Designing a nanobody against a MarR family regulator

An arginine on one of the target's helices offers a binder two things at once: a positive charge to pair with and a long stalk to lean against. Beside it lie a phenylalanine and leucines, with loops nearby. The target is a MarR family transcriptional regulator from Sphingomonadales, possibly a single domain of it, and the binder is a nanobody of 126 residues. Every structure here is a computer model, and every statement about binding is a prediction drawn from the modeled interface, not a measurement.

Target sequence: MTILDDVERFVSRLSPEPVCDDCIAEKLGLSVRQHANHKTRELAGSNGFERRKDPCSLCGGVTKLVIRRH

Starting nanobody: QVQLVESGGGLVQPGGSLRLSCAASGSLFHVFDQGWYRQAPGKQRELVAHITSGGTTNYADSVKGRFTISRDNAKNTVYLQMNSLKPEDTAVYYCNEKFYIVTPSGLKELKGVQSWGQGTQVTVSS

Predicted structure:
């Protein structure tokens, strides 16, 4: 129930910093990386959430699939 | 926003001990860094101890070996154990919560996510 809420809160609290799915999974302690990917895809496109290829603010990876909230 | 509430301060004799607590409201406590700062009258606020989300600690030289920062993620609480207290430790102690990002020039603190408590007074006097 709370994985989507946790992802939403985390990304929102760091707004407007972009963060990648791998870092979200690591920081939130998710056992499966695809849980982060599914949740960021679910969030994207509404309420100011945007997915794109950008550097990740957490790991510094240059070309990551990230999410941010405007 | 997170709200932080410090407790555990008081009056203690030199050589004594106190344990400060800082309870955080909200979720995701374990994701952020926490720290303890202090401010004596007429002085600037200074770092006392810092703990990263991964558990790495750092201390001001003036408190190394005497103070220990720790946290309990289940209780959303960060602690400062203060032993061998000296009169110069007298101050208002504040906890905070912060986050760092990676930039090309290095680590940068995100000021927009920083939160501070209201403080708890520690007085070390005979």
């Amino acid at each position: 129930m709370t994985i989507l809420d946790d992802v939403e809160r985390f990304v929102s609290r760091l707004s407007p910093e972009p963060v990648c799915d791998d870092c979200i999974a690591e920081k939130l302690g998710l056992s499966v990386r695809q849980h982060a990917n599914h949740k960021t895809r679910e969030l994207a496109g509404s309420n100011g959430f945007e997915r794109r290829k950008d550097p990740c603010s957490l790991c510094g990876g240059v070309t990551k699939l990230v999410i941010r909230r405007h | 926003q997170v709200q932080l509430v410090e407790s555990g301060g008081g009056l203690v004799q030199p050589g004594g001990s106190l344990r400060l607590s800082c309870a955080a409201s909200g979720s995701l406590f374990h994701v952020f860094d926490q720290g303890w700062y202090r401010q004596a009258p007429g002085k600037q606020r200074e770092l006392v101890a810092h703990i990263t989300s991964g558990g790495t600690t750092n201390y001001a030289d003036s408190v190394k070996g005497r103070f220990t920062i720790s946290r309990d993620n289940a209780k959303n609480t960060v602690y400062l154990q203060m032993n061998s207290l000296k009169p110069e430790d007298t101050a208002v102690y504040y906890c905070n919560e912060k986050f760092y990002i990676v930039t090309p020039s290095g680590l940068k603190e995100l000021k927009g996510v920083q939160s501070w408590g209201q403080g708890t007074q520690v007085t070390v006097s005979s």

Numbering runs sequentially along each chain, without an antibody scheme. At the start, the target's arginine, R13, forms a salt bridge with the nanobody's E97 and is flanked by its V2, F32 and V113. CDR1 lies against the target's helical residues D6, R9, F10 and K27, while CDR3 reaches L14 and the loop residues E17 and S57 to G60. Mutations are always in the nanobody, and each variant is made from the best design so far and compared with it.

We begin with two CDR1 mutations, V31W and F32E. V31 rests against the target's F10 and K27, and F32 against its R13. The variant is predicted to bind more weakly, and no reliable pose emerges. Tryptophan may be too bulky, or glutamate may be a poor substitute for a ring lying along the arginine, but the pair cannot be separated.

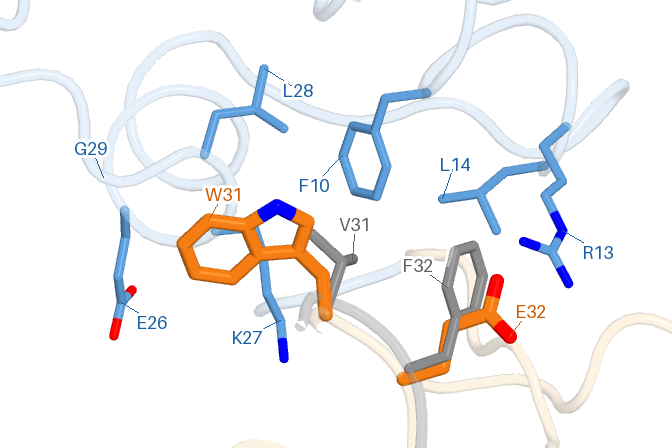
V31W and F32E laid onto the earlier pose near target F10, R13 and K27, with old side chains gray, new ones orange and target residues blue. The close-ups each come from a single predicted structure, whose polar contacts are dashed; the description keeps to bonds found in a majority of the models.

The next variant combines V31L with F99N. V31 touches the target's F10 and K27, while F99, in CDR3, covers its F10, L14 and L58. This design also scores below the start and has no dependable placement. A polar asparagine seems ill suited to such a hydrophobic patch, although the leucine may share the blame.

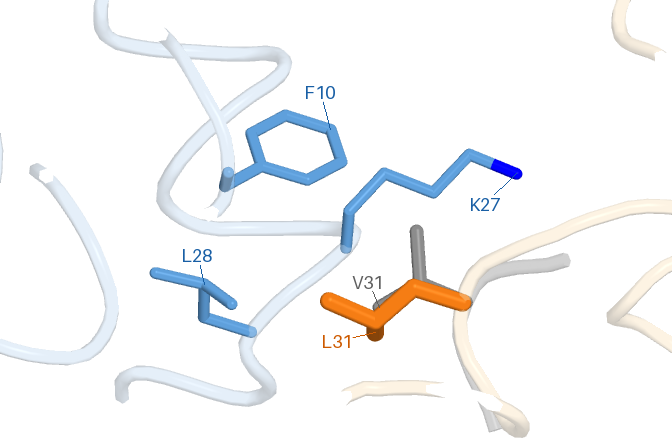
V31L beside target F10, K27 and L28.

G112I adds a branched side chain at a CDR3 glycine that has no steady contact with the target. Predicted binding is about the same. The isoleucine finds no lasting partner either. Elsewhere, the nanobody's F32 gains the target's F10, and its S53 loses a hydrogen bond to the target's K27. The starting design stays in place.

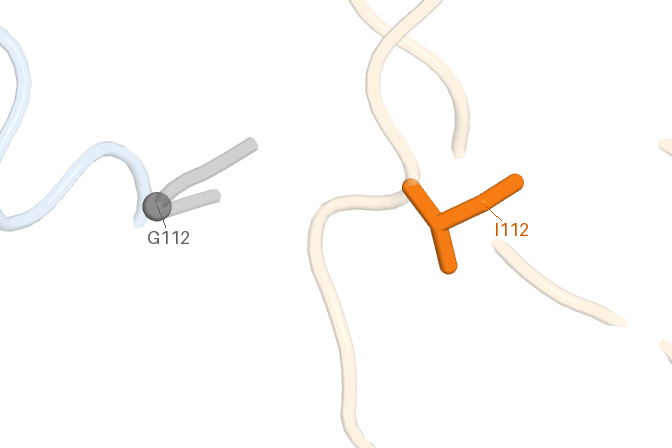
G112I, with the old binder laid onto the new pose and no target residue close enough to draw.

F99I exchanges the ring lying on the target's F10, L14 and L58 for a smaller hydrophobic group. The variant is predicted to bind more tightly and becomes the best design so far. I99 itself retains only L58, but the nanobody's F32 and L110 now both reach the target's L14, while its V102 lets go of the target's C59. Perhaps the compact side chain lets its neighbors settle closer. A residue can touch less and still serve the interface better.

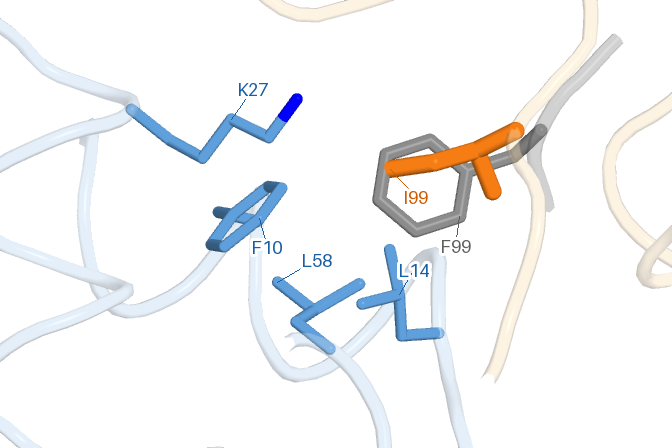
F99I among target F10, L14, K27 and L58.

With I99 in place, V31L is paired with E97D. V31 lies on the target's F10 and K27, and E97 makes the salt bridge to its R13. The result is expected to be a weaker binder. D97 keeps the bridge, and L31 touches the target's F10 and L28 and forms a backbone hydrogen bond to its K27. However, the nanobody's F32 slips off the target's L14, and its L110 off E17. The longer leucine or the shorter acid could be shifting the loops; we cannot tell which.

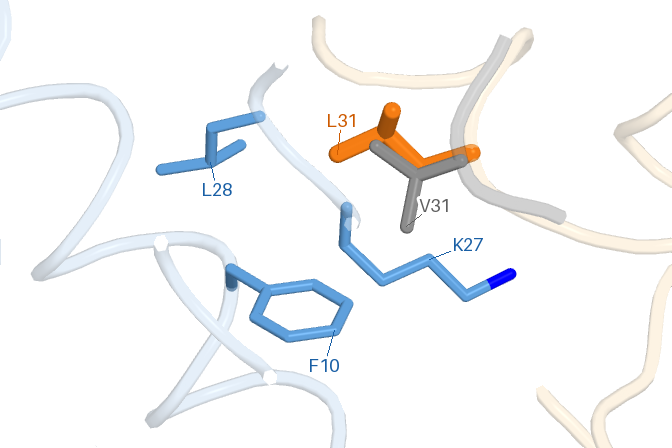
V31L with target F10, K27 and L28.

I99P puts proline in place of the isoleucine that touches the target's L58. It scores far below the best design so far, with no trustworthy pose. Proline restricts the backbone and lacks an amide hydrogen, so it probably distorts this part of CDR3.

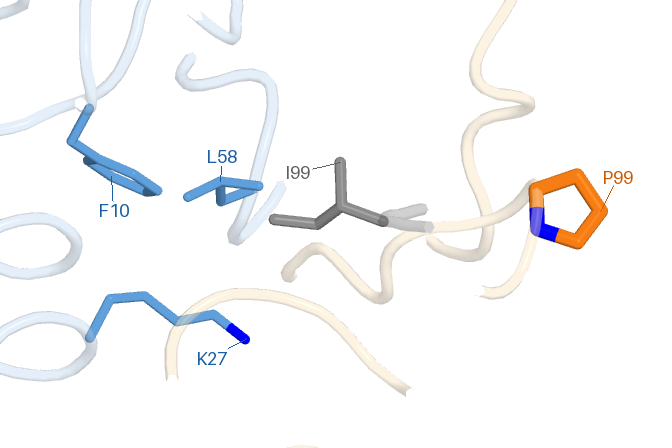
I99P laid onto the earlier pose, near target F10, K27 and L58.

E97A removes the acid that pairs with the target's R13. Binding is predicted to be weaker. Alanine makes no stable contact, and the losses extend into CDR1: F32 leaves the target's R13 and L14, and the nanobody's L28 leaves the target's D6. The salt bridge likely helps position the surrounding residues as well as supplying attraction.

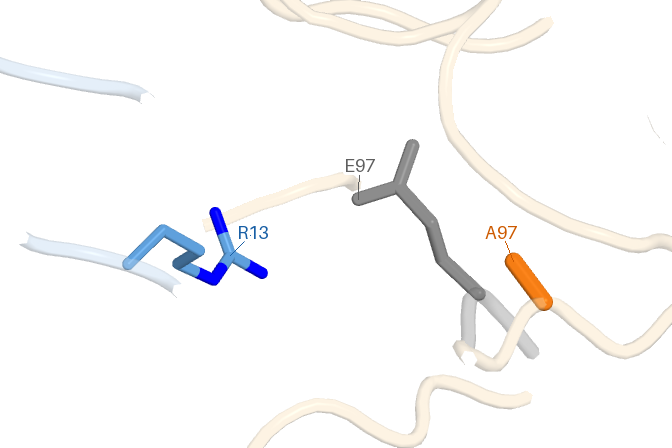
E97A opposite target R13.

Y100L changes a CDR3 tyrosine that only grazes the target's S57 and L58. This variant scores above the best design so far and replaces it. The leucine merely brushes the target's K27. The nanobody's V31 and L110 gain the target's L28 and S57, respectively, while its F32, I99 and I101 give up contacts. These exchanges do not clearly explain the improvement.

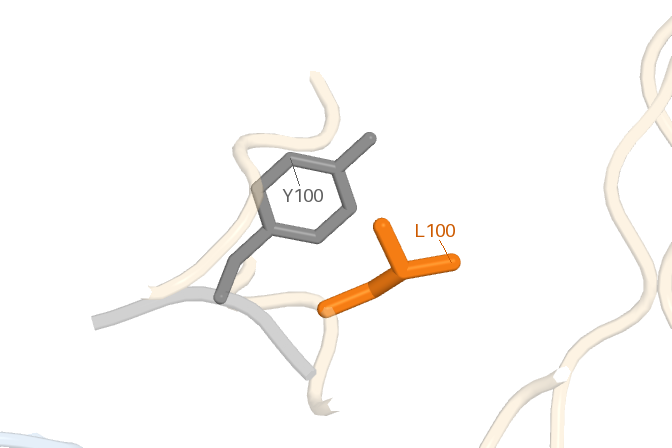
Y100L, with no target residue near enough to be shown.

G112I is now made in the design carrying I99 and L100, where the glycine lightly touches the target's S15. It is expected to be a weaker binder, even though the isoleucine settles against the target's P16 and E17. Added contact need not help, and the loss of glycine's backbone freedom may cost more than it returns.

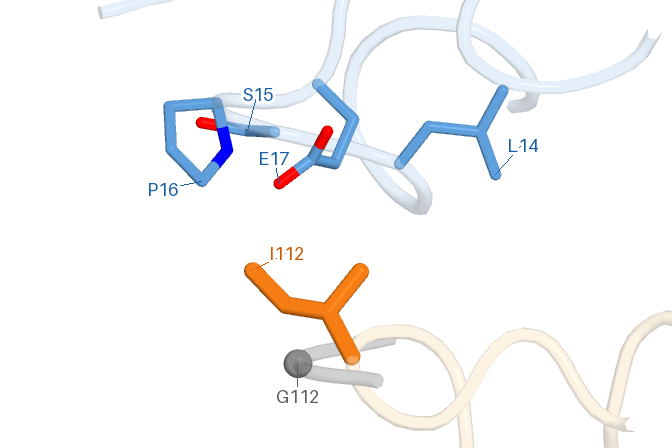
G112I beside target L14, S15, P16 and E17.

S27G and E109Y come together. S27, in CDR1, lies against the target's R9 and hydrogen bonds to it, while E109, in CDR3, has no consistent partner. The pair is predicted to bind more tightly, and both mutations are carried forward. G27 makes a backbone hydrogen bond to the target's R13, whereas Y109 stays out of steady contact. The nanobody's I99 regains the target's F10 and L58, and its F32 regains L14. Glycine may let CDR1 approach the helix more closely, but this variant alone cannot assign the credit.

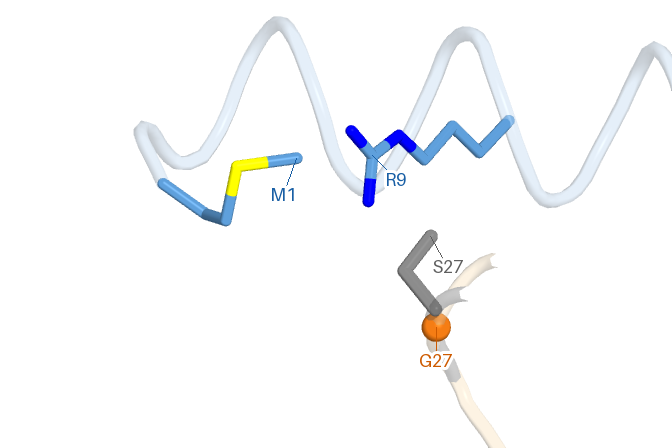
S27G near target M1 and R9.

L28V shortens the nanobody leucine that spans the target's D6, R9 and F10. The variant is predicted to bind much more weakly. Valine reaches only D6, and the nanobody's F32 also loses the target's L14. The likely explanation is reach: valine is hydrophobic, but too short to cover this face of the helix.

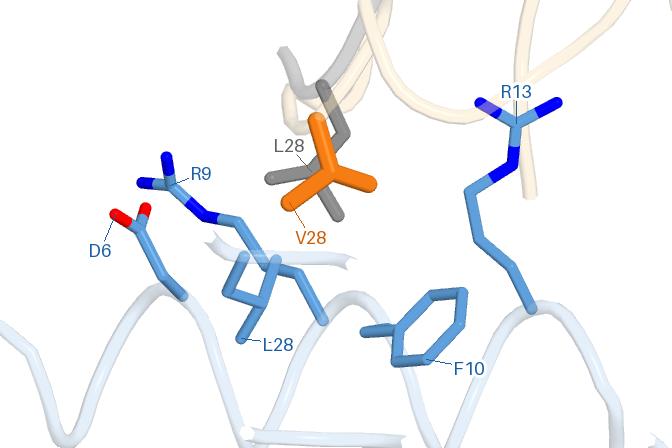
The nanobody's L28V facing target D6, R9, F10 and R13.

Another variant joins L28Q to I99V. The nanobody's L28 lies across the target's D6, R9 and F10, and its I99 across F10, L14 and L58. The combination scores far below the best design so far and cannot be placed with confidence. Making one side chain polar and trimming the other plausibly uncovers F10 from both sides, though their separate effects are unknown.

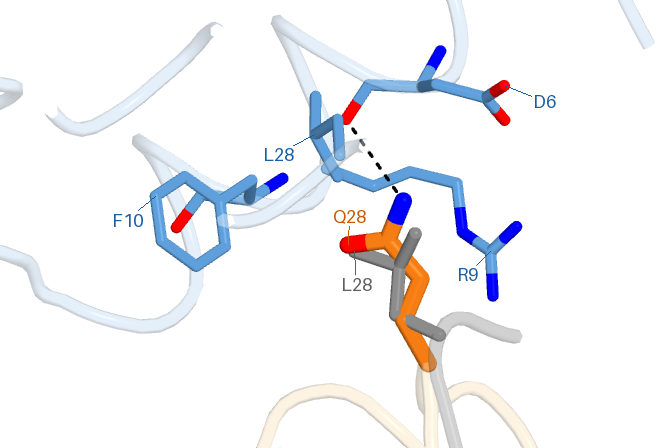
The nanobody's L28Q near target D6, R9 and F10.

G112I returns, now with G27 and Y109 present and the glycine at 112 still skimming the target's S15. This time the design is expected to be a much weaker binder. I112 has no steady contact. The nanobody's K111 gains a salt bridge to the target's E17, but its V102 loses G60 and its V113 loses L14, suggesting that CDR3 has shifted. The same mutation has now been neutral, harmful and very harmful in the predictions, so its cost seems to depend on the rest of the design.

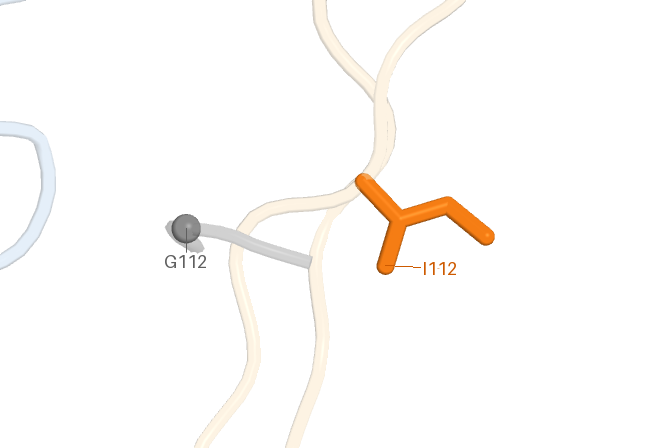
G112I, with the old binder laid onto the new pose and no target residue within drawing range.

Q114H alters a CDR3 glutamine with no regular contact across the interface. The variant scores below the best design so far. Histidine finds no partner either, but the neighboring V113 comes away from the target's L14, and V102 stops resting against its S57. Any effect is presumably indirect, through the shape of the loop.

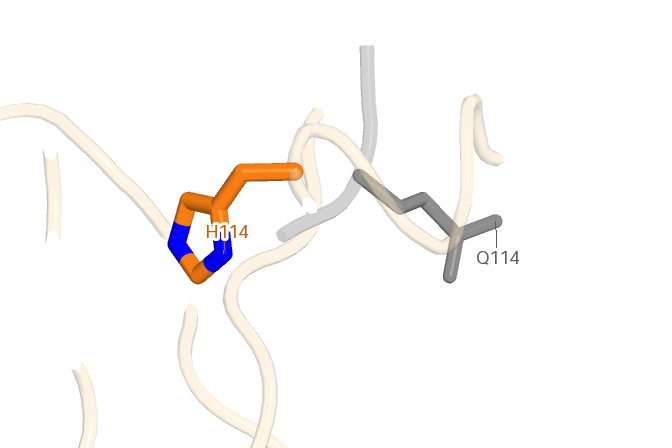
Q114H, with the old binder laid onto the new pose and no target residue nearby to display.

G27S restores serine where glycine's backbone hydrogen bonds to the target's R13, leaving Y109 as it is. Predicted binding is much weaker. Serine only grazes R13 and the bond from this position disappears, a loss that a new backbone bond from the nanobody's V113 to R13 evidently does not repay. This isolates glycine as important in the earlier pair, probably because its small size or flexibility lets the backbone meet the arginine.

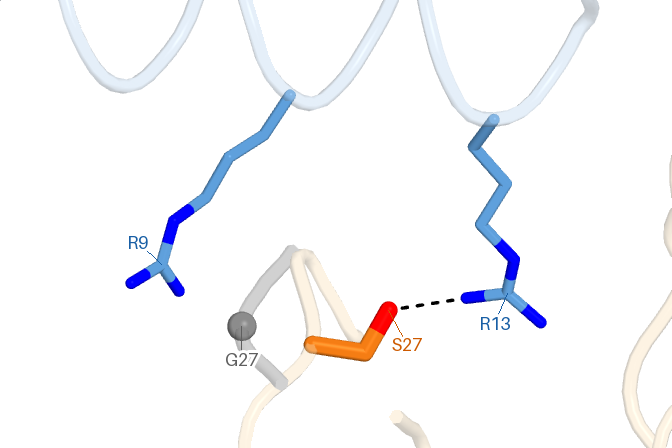
G27S beside target R9 and R13.

I101D introduces an acid at a CDR3 isoleucine that rests on the target's E17 and S57. The variant is expected to be a far weaker binder. Aspartate hardly touches the target's S57 and L58, and the backbone hydrogen bond from the nanobody's V102 moves from S57 to L58. Repulsion from E17 and the loss of hydrophobic surface may both push the loop out of register.

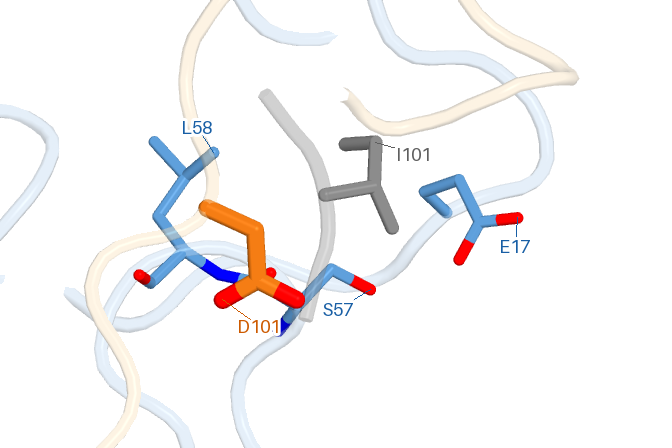
I101D with target E17, S57 and L58.

I101Y replaces the same isoleucine, lying on the target's E17 and S57, with an aromatic residue. It is predicted to bind more weakly. Tyrosine leans on the target's L58 instead, and the nanobody's V102 loses its backbone bond to S57 along with its packing on S57 and G60. Both substitutions disturb that bond, which suggests that isoleucine's shape helps align the adjacent backbone.

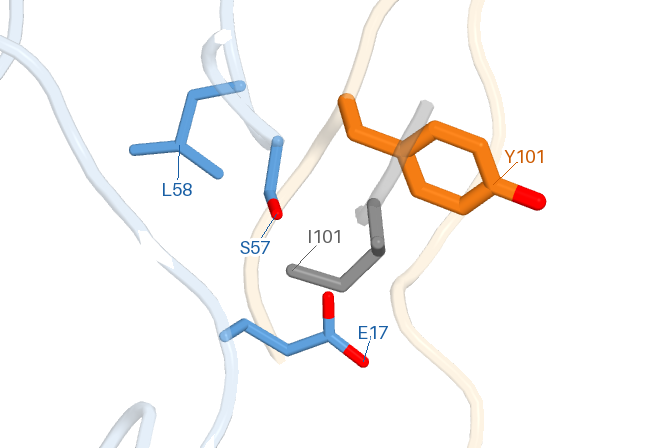
I101Y with target E17, S57 and L58.

F32Y adds a hydroxyl to the CDR1 ring that now contacts the target's F10, R13 and L14. It scores far below the best design so far. Tyrosine keeps F10 and R13 but loses L14, and a restored hydrogen bond from the nanobody's S53 to the target's K27 does not compensate. There may be little room for a polar tip in this hydrophobic spot.

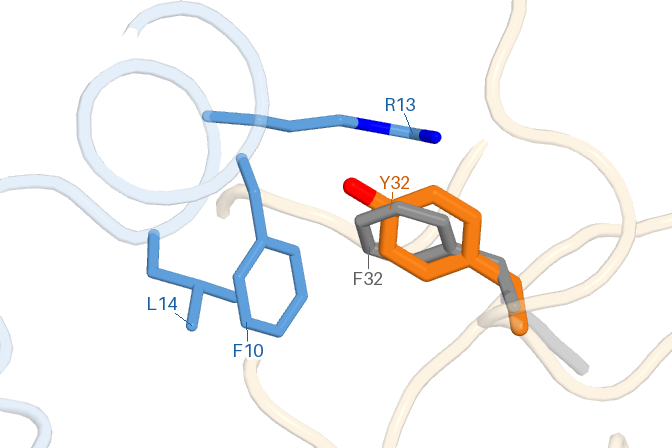
F32Y among target F10, R13 and L14.

L100R places a positive charge at a leucine that makes only glancing contact with the target's S57 and L58. It scores about level with the best design so far, which is retained. Arginine touches the same residues just as lightly, so this side chain probably points mostly away from the target.

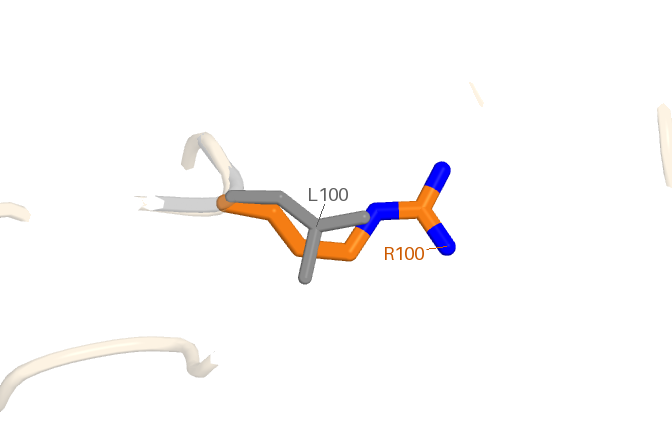
L100R, with no target residue close enough to appear.

The best design overall carries S27G, F99I, Y100L and E109Y. It is predicted to bind much more tightly than the starting nanobody, and its modeled interface is moderately confident.

Final nanobody: QVQLVESGGGLVQPGGSLRLSCAASGGLFHVFDQGWYRQAPGKQRELVAHITSGGTTNYADSVKGRFTISRDNAKNTVYLQMNSLKPEDTAVYYCNEKILIVTPSGLKYLKGVQSWGQGTQVTVSS

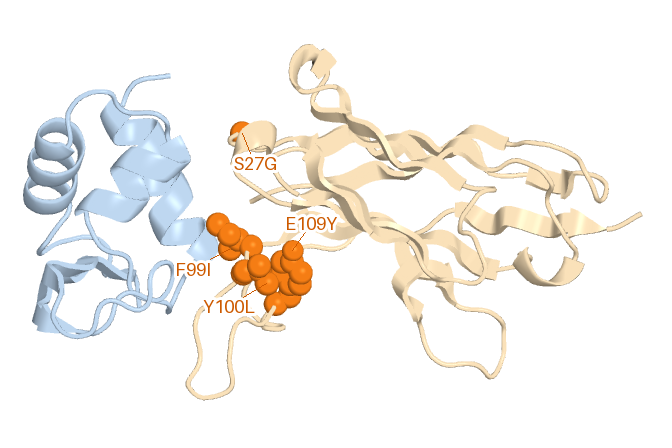
The final complex, with the target pale blue, the binder pale orange and the side chains that differ from the start as orange spheres.

For this target, the predictions favor a binder that surrounds R13 and covers the hydrophobic patch of F10, L14 and L58. Around the arginine, they favor glutamate at nanobody position 97 for the salt bridge, glycine at 27 for a backbone hydrogen bond, and phenylalanine at 32, with V2 alongside. Over the patch and its helix, they favor leucine at 28 and isoleucine at 99, with V31 and V113 completing the cover. At the target's loops, they favor isoleucine at 101, beside the backbone bond from V102 to the target's S57. Position 100 does equally well with leucine or arginine, and the value of Y109 is unproven.

The predictions argue against shortening the nanobody's L28, removing the acid at 97, adding a hydroxyl at 32, putting proline at 99, or placing aspartate or tyrosine at 101. Larger residues at 31 and polar ones at 28 or 99 fare poorly too, though only in combination with other mutations. Positions 112 and 114 are best left as glycine and glutamine, since even residues that contribute little direct contact appear to shape how CDR3 meets the target.